Notes on an antibody Fv against a MORN repeat variant from Bizionia

The target is a MORN repeat variant from Bizionia, and the site studied here is a strand-rich face where broad aromatic side chains lie close to positive, negative and polar ones. A binder therefore has to cover greasy surface while giving the nearby charges suitable partners. The binder is an antibody Fv, with heavy chain HC and light chain LC. Both the structures and the binding outcomes described here were computed; nothing was measured. Residues are numbered sequentially along each chain as shown, so antibody numbering schemes do not apply.

Target sequence: MKNILAIVLMLTVTFAYSQEASTPPKYEKQGDFIIATYFHDNGAIAQKGQFNENNKLEGTWVSYDKTGNKQALSQYRNGIKVGTWLFWQDNNLREVDYNNNVIENVGEWTNKTQVAISN

Starting design: VH: QVQLQQPGSELVRPGASVKLSCKASGYTFFPDDMHWVKQRPGQGLEWIGNIDPDFGITNYNEKFKRKATLTVDTSSNTAYMELSSLTSEDSAVYFCTVLYQPYWGQGTSVTVSS VL: DVVMTQTPLSLPVSLGDQASISCRSSQSLVNSNGNNQLHWYLQKPGQSPKLLIYKASNRASGVPDRFSGSGSGTDFTLKISRVEAEDLGVYFCSQQLQLPLTFGGGTKLEIK

Here is the predicted structure of the unmutated complex.
């Protein structure tokens, strides 16, 4: 699927969301992928990543807070959670390893020491 | 620390619907998949499904695909499960959980009574 | 779906006894990294399940060393070397290799 316009028009949730007084999502075709950028109500980037030609989440997605700091780094393959995910919360970094939507491992770190983590 | 807050009990009539809540606290946003698990009295645990807080993507156990609807409200850091067309088979404790590190809600006891 | 078969259903013991609980899966739980995606939970009366053992043999934080897990592939065992009163409850194995996630039927550890 190479038609960006058809993809955007079939996302009914985004049409309802775009009725808010905020920066609308931005979509750019890049080869066989669609680069998507979503925004906070203050205009800062909230999420950025890509969809593949099947309209599924693909590759690395990044989430940001309203001040531009990274909150999450996510990995997808054809809409399925894979790879190592990173979450930044306060002074903690959490690493979550996914295989096919299922968590294989979790680690958590502070600025000073690793916090004890199960599974 | 993440805490998952669930109401203690719900009493509902057969044929009605109920929407169960699971509020996550201890973080600035809802970071992980929320899973839902059913436990009937004297029976084991059944996985109902999960939901991704970022995109609302769901995976359902086929057994519950026509019974349960999972949603998330990221602004309030709350996950929801709606159970429809309730019967006595739906009387159970329903847990929400993030499975990688054991954060489990205390469970909501749903009683379907005529 | 991965079927988890847990035995026994009820395990009456005296305090201080050794206890052994078996869990068998209908297919291998070894993932591509060589890890067994099999976990053990304890549910005490009126409480939510709590993680005891993850990836077949690793004790969760705060779990006493009298609990041990072993096994690989399809056959897994949870052992309690000296049962204490706080260990009573229902034990579940869980596979988290693939969706839908599935659980064993539970083993009630109770006093004779």
């Amino acid at each position: 699927m190479k038609n960006i316009l058809a993809i955007v028009l079939m996302l009914t949730v985004t049409f309802a969301y775009s009725q808010e007084a905020s920066t609308p999502p931005k979509y750019e075709k890049q080869g066989d992928f669609i680069i998507a950028t979503y925004f906070h109500d203050n205009g800062a980037i909230a999420q950025k990543g890509q969809f593949n030609e099947n309209n599924k989440l693909e590759g690395t997605w990044v989430s940001y807070d309203k001040t531009g700091n990274k909150q999450a780094l996510s990995q997808y393959r054809n809409g399925i959670k894979v790879g190592t995910w990173l979450f930044w919360q306060d002074n903690n970094l959490r690493e979550v390893d996914y295989n096919n939507n299922v968590i294989e491992n979790v680690g958590e770190w502070t600025n000073k020491t690793q916090v004890a983590i199960s599974n | 620390q993440v805490q998952l807050q669930q109401p203690g009990s719900e009493l509902v009539r057969p044929g009605a619907s109920v929407k169960l809540s699971c509020k996550a606290s201890g973080y600035t946003f809802f970071p992980d998949d929320m899973h839902w698990v059913k436990q009937r009295p004297g029976q084991g645990l059944e996985w109902i499904g999960n939901i991704d807080p970022d995109f609302g993507i769901t995976n359902y156990n086929e057994k519950f695909k026509r019974k349960a609807t999972l949603t998330v409200d990221t602004s309030s850091n709350t996950a929801y499960m709606e159970l429809s067309s309730l019967t006595s088979e739906d009387s159970a404790v329903y847990f929400c959980t993030v499975l990688y590190q054991p954060y489990w809600g205390q469970g909501t006891s749903v009683t379907v009574s005529s | 779906d991965v079927v988890m078969t847990q035995t026994p259903l009820s395990l009456p013991v005296s305090l201080g006894d050794q206890a052994s609980i078996s869990c068998r899966s209908s297919q291998s739980l070894v993932n591509s990294n060589g890890n067994n995606q099999l976990h053990w939970y304890l549910q005490k009366p009126g409480q939510s399940p709590k993680l005891l053992i993850y990836k077949a043999s690793n004790r969760a934080s705060g779990v006493p060393d009298r609990f041990s897990g072993s096994g690989s592939g399809t056959d897994f065992t949870l052992k309690i070397s000296r049962v204490e009163a706080e260990d009573l409850g229902v034990y579940f194995c869980s596979q988290q290799l693939q969706l839908p996630l599935t659980f064993g039927g539970g083993t009630k550890l109770e006093i004779k």

Binder residues carry the prefix HC or LC below; residues without a prefix belong to the target. In the starting model, HC Phe55 packed among Gln47, Leu57, Trp61 and Tyr76, while HC Asp33 and HC Asp52 formed salt bridges with Lys81. HC Asp32 paired with Arg94, and HC Tyr100 lay against Arg94, Ile103 and Val106. The light chain covered the stretch from Val102 to Asn105, with LC Tyr54 reaching Asn119.

Trial 1 tested LC Asn31→Lys. The asparagine, in CDR-L1, hydrogen-bonded to Glu104 and packed against it. The binder bearing the mutation was predicted to engage the target far less tightly than the best design so far, so the starting design was kept. The model gave no reliable placement for the lysine. Opposite charges would have suggested a good match with Glu104, so simple charge pairing does not explain the loss.

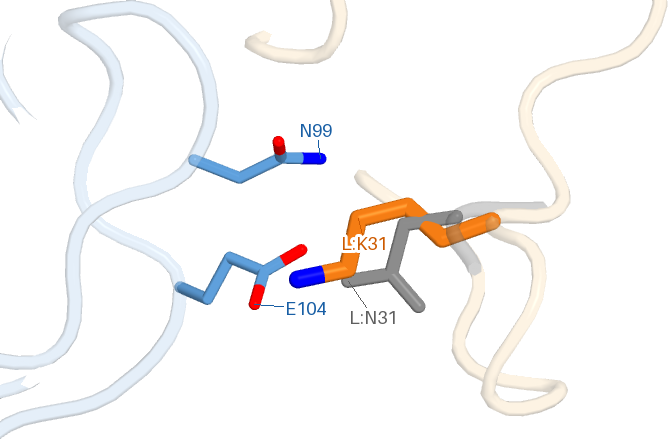
LC Asn31→Lys laid onto the earlier design's pose, with the old side chain in gray, the new one in orange and the target's Asn99 and Glu104 in blue. Here and below, any dashes link polar atoms that lie close in one sampled model; only those that persist from model to model count as bonds in the text.

Trial 2 combined HC Asp32→Glu + HC Asp52→Phe + HC Asp54→Glu. HC Asp32 paired with Arg94, HC Asp52 with Lys81, and HC Asp54 only brushed Gln47, Ser63 and Ser74. Computed against the best design so far, the trio was positive for binding and was carried forward. HC Glu32 kept the Arg94 salt bridge, HC Phe52 packed on Lys81, Trp85 and Phe87, and HC Glu54 hydrogen-bonded to Ser63, Ser74 and Tyr76. The pose also shifted. Added aromatic contact and the longer acid's reach may both have helped, but this trial cannot separate them.

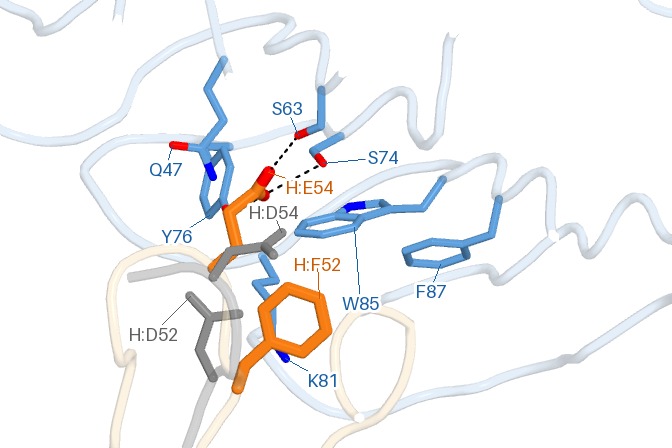
HC Asp52→Phe and HC Asp54→Glu near the target's Gln47, Ser63, Ser74, Tyr76, Lys81, Trp85 and Phe87.

Trial 3 took HC Glu54→Asp alone, at the CDR-H2 residue that was hydrogen-bonding to Ser63, Ser74 and Tyr76. The mutation was predicted to render the binder much less potent, and it was dropped. The aspartate had no dependable modelled position. Both side chains are acidic, so the likely difference is length: aspartate is one carbon shorter and may not reach the same polar partners.

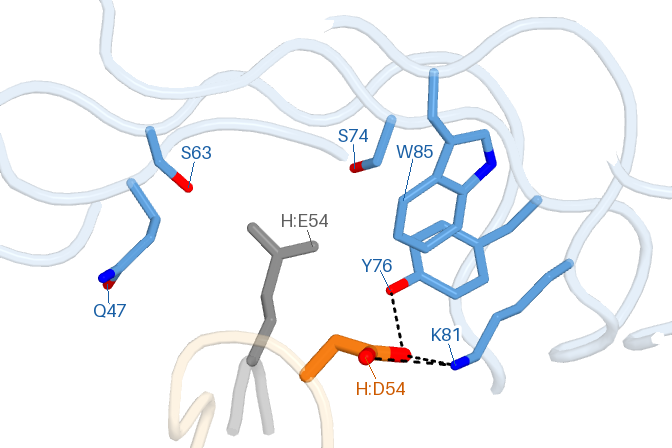
HC Glu54→Asp with the target's Gln47, Ser63, Ser74, Tyr76, Lys81 and Trp85.

Trial 4 examined LC Asn33→Tyr in CDR-L1, where the asparagine made only slight contact with Glu104. Predicted binding was the question, and the result was a gain over the best design so far; LC Tyr33 was kept. The tyrosine hydrogen-bonded to Asp97 and packed against Asp97, Glu104 and Asn105, while the backbone of LC Ser32 gained a hydrogen bond to Glu104. Some neighboring contacts disappeared, including one from LC Lys55 to Asn105. The larger, still polar side chain probably more than repaid them.

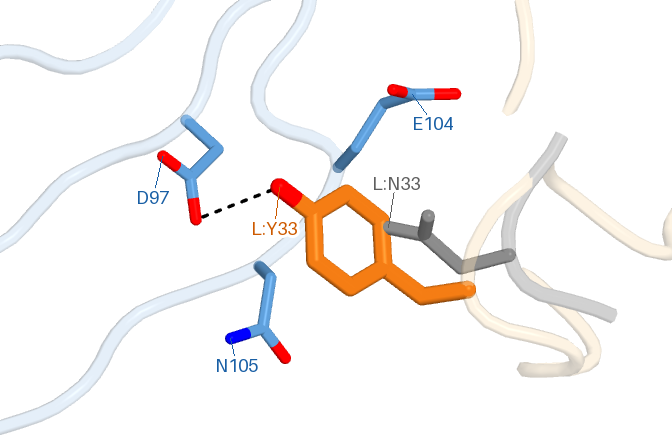
LC Asn33→Tyr beside the target's Asp97, Glu104 and Asn105.

Trial 5 looked at HC Phe29→Met + HC Pro31→Leu + HC Tyr100→Glu. HC Phe29 had no lasting contact, HC Pro31 lightly touched Phe87, Gln89 and Arg94, and HC Tyr100 packed on Arg94 and Val106 and hydrogen-bonded to Glu108. Predicted call: strongly reduced binding, so all three were discarded. HC Leu31 packed on Phe87 and Gln89, but HC Glu100 now met only Ile103, and HC Asp33 lost its hydrogen bond to Tyr98. Loss of the aromatic ring at HC 100 is a plausible contributor, though the mutations were not separated.

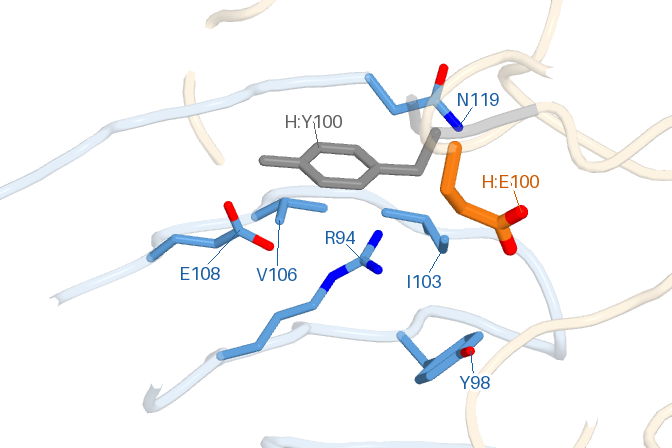
HC Tyr100→Glu with the target's Arg94, Tyr98, Ile103, Val106, Glu108 and Asn119.

Trial 6 paired HC Ile57→Asn + LC Tyr54→Val. HC Ile57 packed on Leu57 and Tyr76, whereas LC Tyr54 had no stable contact. The binder bearing both was predicted to engage the target more tightly than the best design so far, and it took that place. HC Asn57 still packed on Leu57, HC Phe55 regained contact with Tyr76, and LC Val54 made no steady contact. These small changes do not clearly explain the gain.

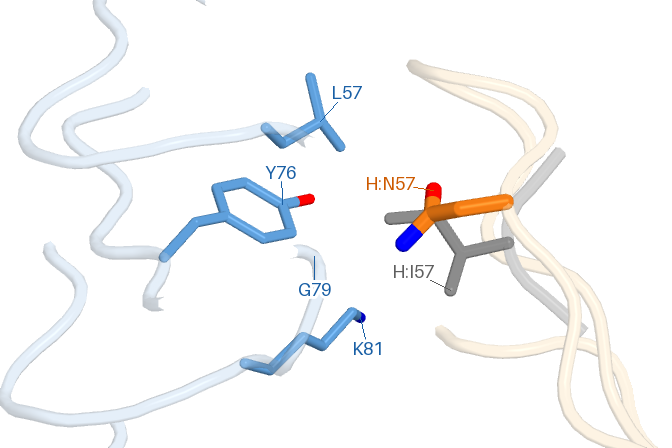
HC Ile57→Asn near the target's Leu57, Tyr76, Gly79 and Lys81.

Trial 7 joined HC Tyr100→Arg + LC Asn35→Leu. HC Tyr100 packed on Arg94 and Val106; LC Asn35 was only marginally in contact with Glu104 and Asn105. Computed against the best design so far, the pair was strongly negative for binding and was not kept. Neither new side chain could be placed reliably. Replacing an aromatic ring with a positive group near Arg94 is a likely problem, but the share due to LC Leu35 is unknown.

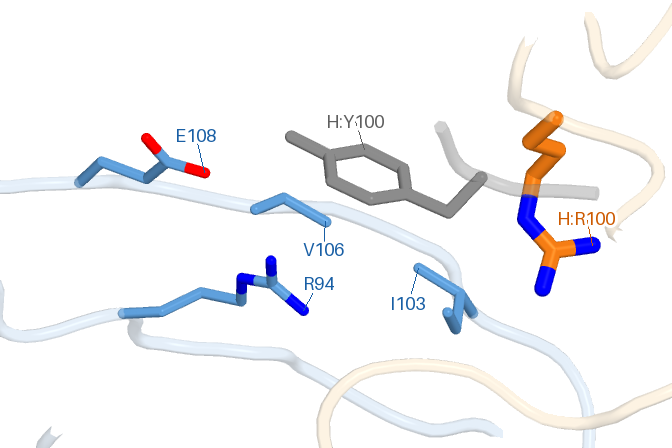
HC Tyr100→Arg laid onto the earlier design's pose, with the target's Arg94, Ile103, Val106 and Glu108.

Trial 8 combined HC Glu54→Asp + HC Tyr100→Asn. The glutamate hydrogen-bonded to Gln47 and Ser63, and the tyrosine packed on Arg94 and Val106. Together the mutations were predicted to render the binder much less potent, and the previous design stayed in place. HC Asp54 hydrogen-bonded to Tyr76 instead, HC Asn100 packed on Ile103 with a backbone hydrogen bond to Arg94, and the pose shifted, costing HC Phe52 its contact with Trp85. The shorter acid had already done badly alone in trial 3, so it may account for much of this loss.

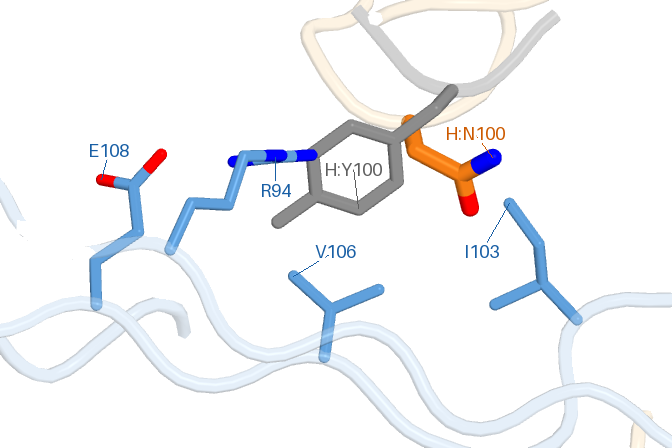
HC Tyr100→Asn with the target's Arg94, Ile103, Val106 and Glu108.

Trial 9 tested HC Pro31→Tyr, replacing a CDR-H1 proline that packed on Phe87. Predicted binding was at parity with the best design so far, so the proline was retained. The tyrosine packed on both Ala72 and Phe87. That extra contact apparently brought no net benefit in this setting.

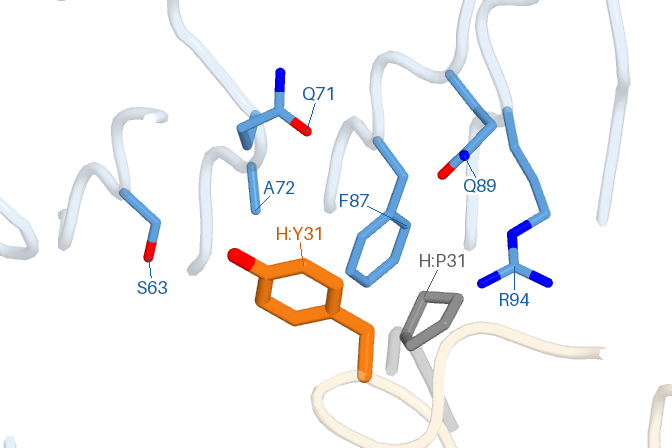
HC Pro31→Tyr among the target's Ser63, Gln71, Ala72, Phe87, Gln89 and Arg94.

Trial 10 looked at HC Phe52→His + LC Gln96→Asp + LC Leu99→Ile. HC Phe52 packed on Lys81 and Trp85, LC Gln96 grazed Val102 and Ile103, and LC Leu99 packed on Val102. Predicted call: a large reduction in binding; none was carried forward. All three replacements lacked a trustworthy position. A more polar ring at HC 52 and an acid beside apolar residues could both be unfavorable, but the bundle leaves the cause open.

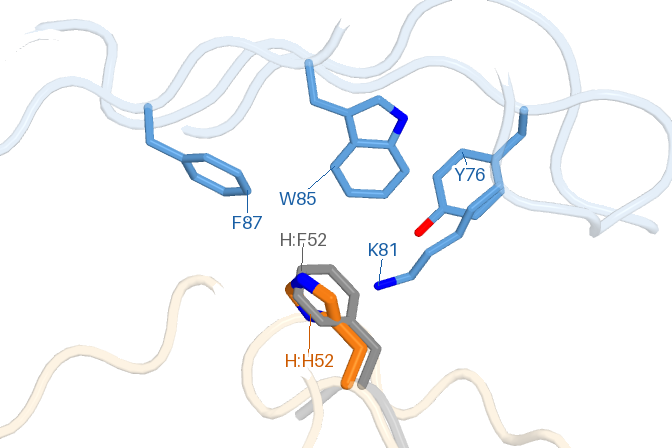
HC Phe52→His laid onto the earlier design's pose, with the target's Tyr76, Lys81, Trp85 and Phe87.

Trial 11 changed LC Gln98→Lys in CDR-L3, where the glutamine had only slight contact with Val102. The binder bearing lysine was predicted to engage the target less tightly than the best design so far, and glutamine stayed. Contact with Val102 remained slight, and LC Lys55 even gained a hydrogen bond to Asn105. The contacts therefore do not explain the loss.

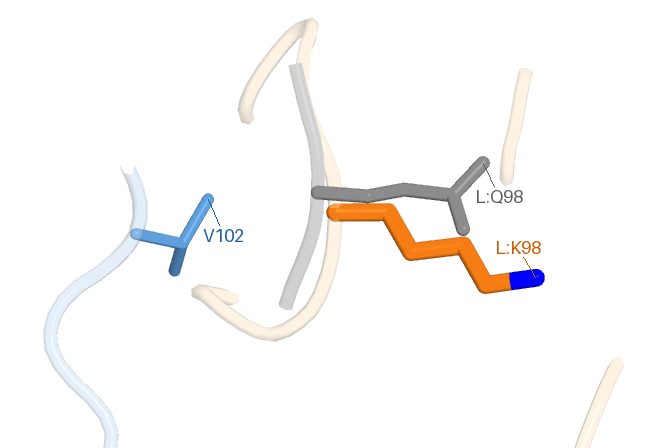
LC Gln98→Lys beside the target's Val102.

Trial 12 combined HC Phe30→Lys + HC Pro31→Tyr + HC Gln101→Arg + LC Gln96→Ser. HC Pro31 packed on Phe87; HC Phe30 had no steady partner, and the two glutamines made only fleeting contacts, HC Gln101 with Arg94 and LC Gln96 with Val102 and Ile103. Computed against the best design so far, the set was positive for binding and was adopted. HC Tyr31 packed on Ser63, Gln71, Ala72 and Phe87 and hydrogen-bonded to Gln71, while HC Glu32 added packing on Arg94. HC Arg101, however, placed like charge near Arg94. HC Tyr31 alone had been neutral in trial 9, so the gain probably depended on its companions or on the combination.

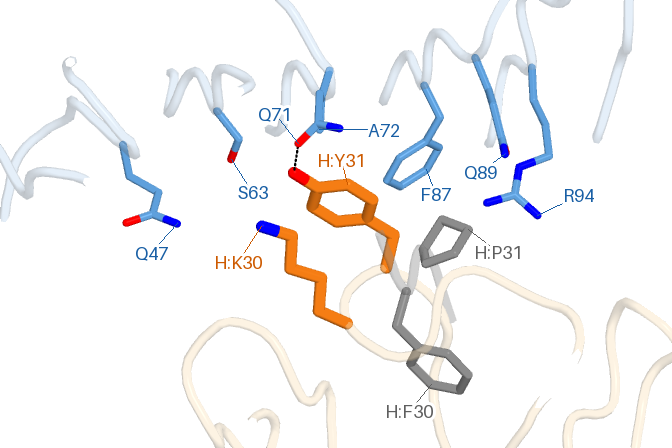
HC Pro31→Tyr and HC Phe30→Lys with the target's Gln47, Ser63, Gln71, Ala72, Phe87, Gln89 and Arg94.

Trial 13 tested LC Val54→Tyr, restoring the original framework residue in place of a valine that packed on Asn119. The mutation was predicted to render the binder neither more nor less potent, so valine stayed. The tyrosine had no steady contact. Position LC 54 seems tolerant, perhaps because its contact with Asn119 contributes little.

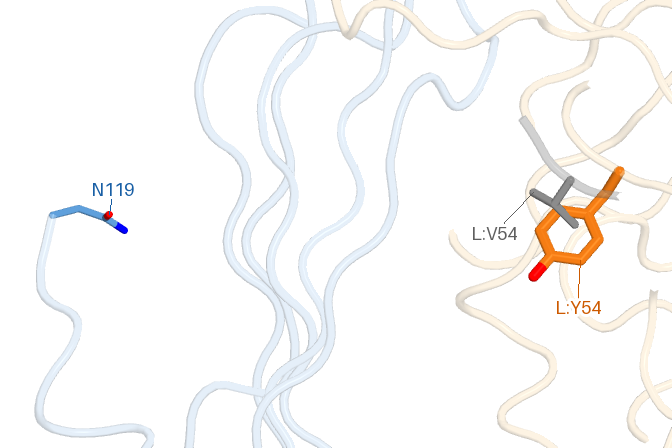
LC Val54→Tyr near the target's Asn119.

Trial 14 joined HC Phe52→Asn + HC Glu54→Asp + HC Pro102→Phe + LC Tyr33→Asn. HC Phe52 packed on Trp85, HC Glu54 hydrogen-bonded to Gln47 and Ser63, and HC Pro102 had no lasting contact. LC Tyr33 hydrogen-bonded to Asp97 and packed on Asp97, Glu104 and Asn105. Predicted binding showed a large loss relative to the best design so far, and the set was rejected. No new side chain was placed with confidence. Removing two aromatic side chains and shortening the acid probably hurt, in unknown proportions.

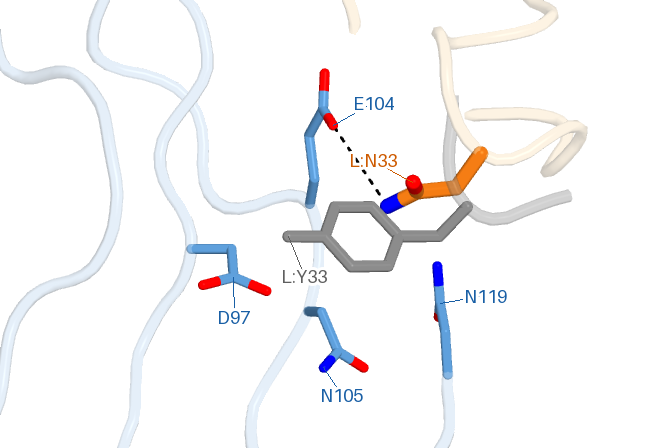
LC Tyr33→Asn with the target's Asp97, Glu104, Asn105 and Asn119.

Trial 15 examined HC Glu54→Leu + HC Asn57→Pro + LC Asn31→Arg + LC Leu99→Val. HC Glu54 hydrogen-bonded to Gln47 and Ser63, HC Asn57 lightly touched Leu57, Tyr76 and Lys81, LC Asn31 hydrogen-bonded to the backbone of Glu104, and LC Leu99 packed on Val102. Predicted call: reduced binding, and the set was dropped. LC Arg31 gained a salt bridge with Glu104, but HC Leu54 could only pack on Gln47, LC Val99 hardly met Val102, and LC Tyr33 lost Asp97. The lost polar and packing contacts may have outweighed the new salt bridge.

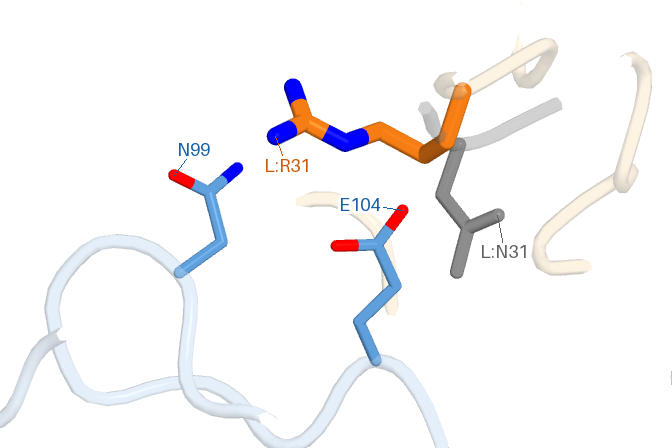
LC Asn31→Arg with the target's Asn99 and Glu104.

The overall best was the design adopted in trial 12, predicted to bind far better than the starting design.

Final design: VH: QVQLQQPGSELVRPGASVKLSCKASGYTFKYEDMHWVKQRPGQGLEWIGNIFPEFGNTNYNEKFKRKATLTVDTSSNTAYMELSSLTSEDSAVYFCTVLYRPYWGQGTSVTVSS VL: DVVMTQTPLSLPVSLGDQASISCRSSQSLVNSYGNNQLHWYLQKPGQSPKLLIVKASNRASGVPDRFSGSGSGTDFTLKISRVEAEDLGVYFCSQSLQLPLTFGGGTKLEIK

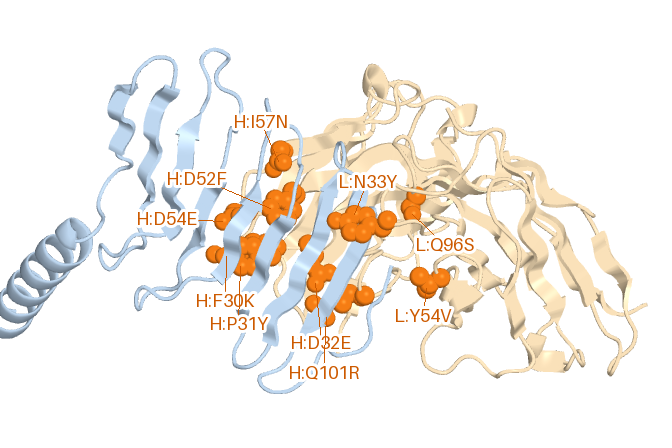
The whole final complex, with the target in pale blue, the binder in pale orange and the side chains that differ from the start as orange spheres.

Taken together, the predictions favor a binder that meets this target with aromatic side chains flanked by well-placed acids. The clearest single-residue lesson is at HC 54, where glutamate suits the polar patch around Gln47 and Ser63 and aspartate should be avoided. LC 33 favors tyrosine, which can reach Asp97 while covering Glu104 and Asn105. LC 31 favors asparagine: lysine lost heavily alone, and arginine lost within a group despite its salt bridge.

Other preferences are less certain because mutations came together. Phenylalanine at HC 52 suits Trp85, and tyrosine at HC 100 suits Arg94 and Val106; every replacement tried at either position belonged to a losing group. The same holds for leucine at LC 99, against Val102. Glutamate at HC 32 pairs well with Arg94 in the model, and HC Asp33 and HC Phe55 hold Lys81 and the Leu57–Trp61 area, though neither of those two was varied. HC 31 accepts proline or tyrosine, and LC 54 accepts tyrosine or valine, so neither choice looks decisive alone. Lysine at LC 98 is best avoided, and added positive charge near Arg94 deserves caution, even though HC Arg101 was tolerated within the best set.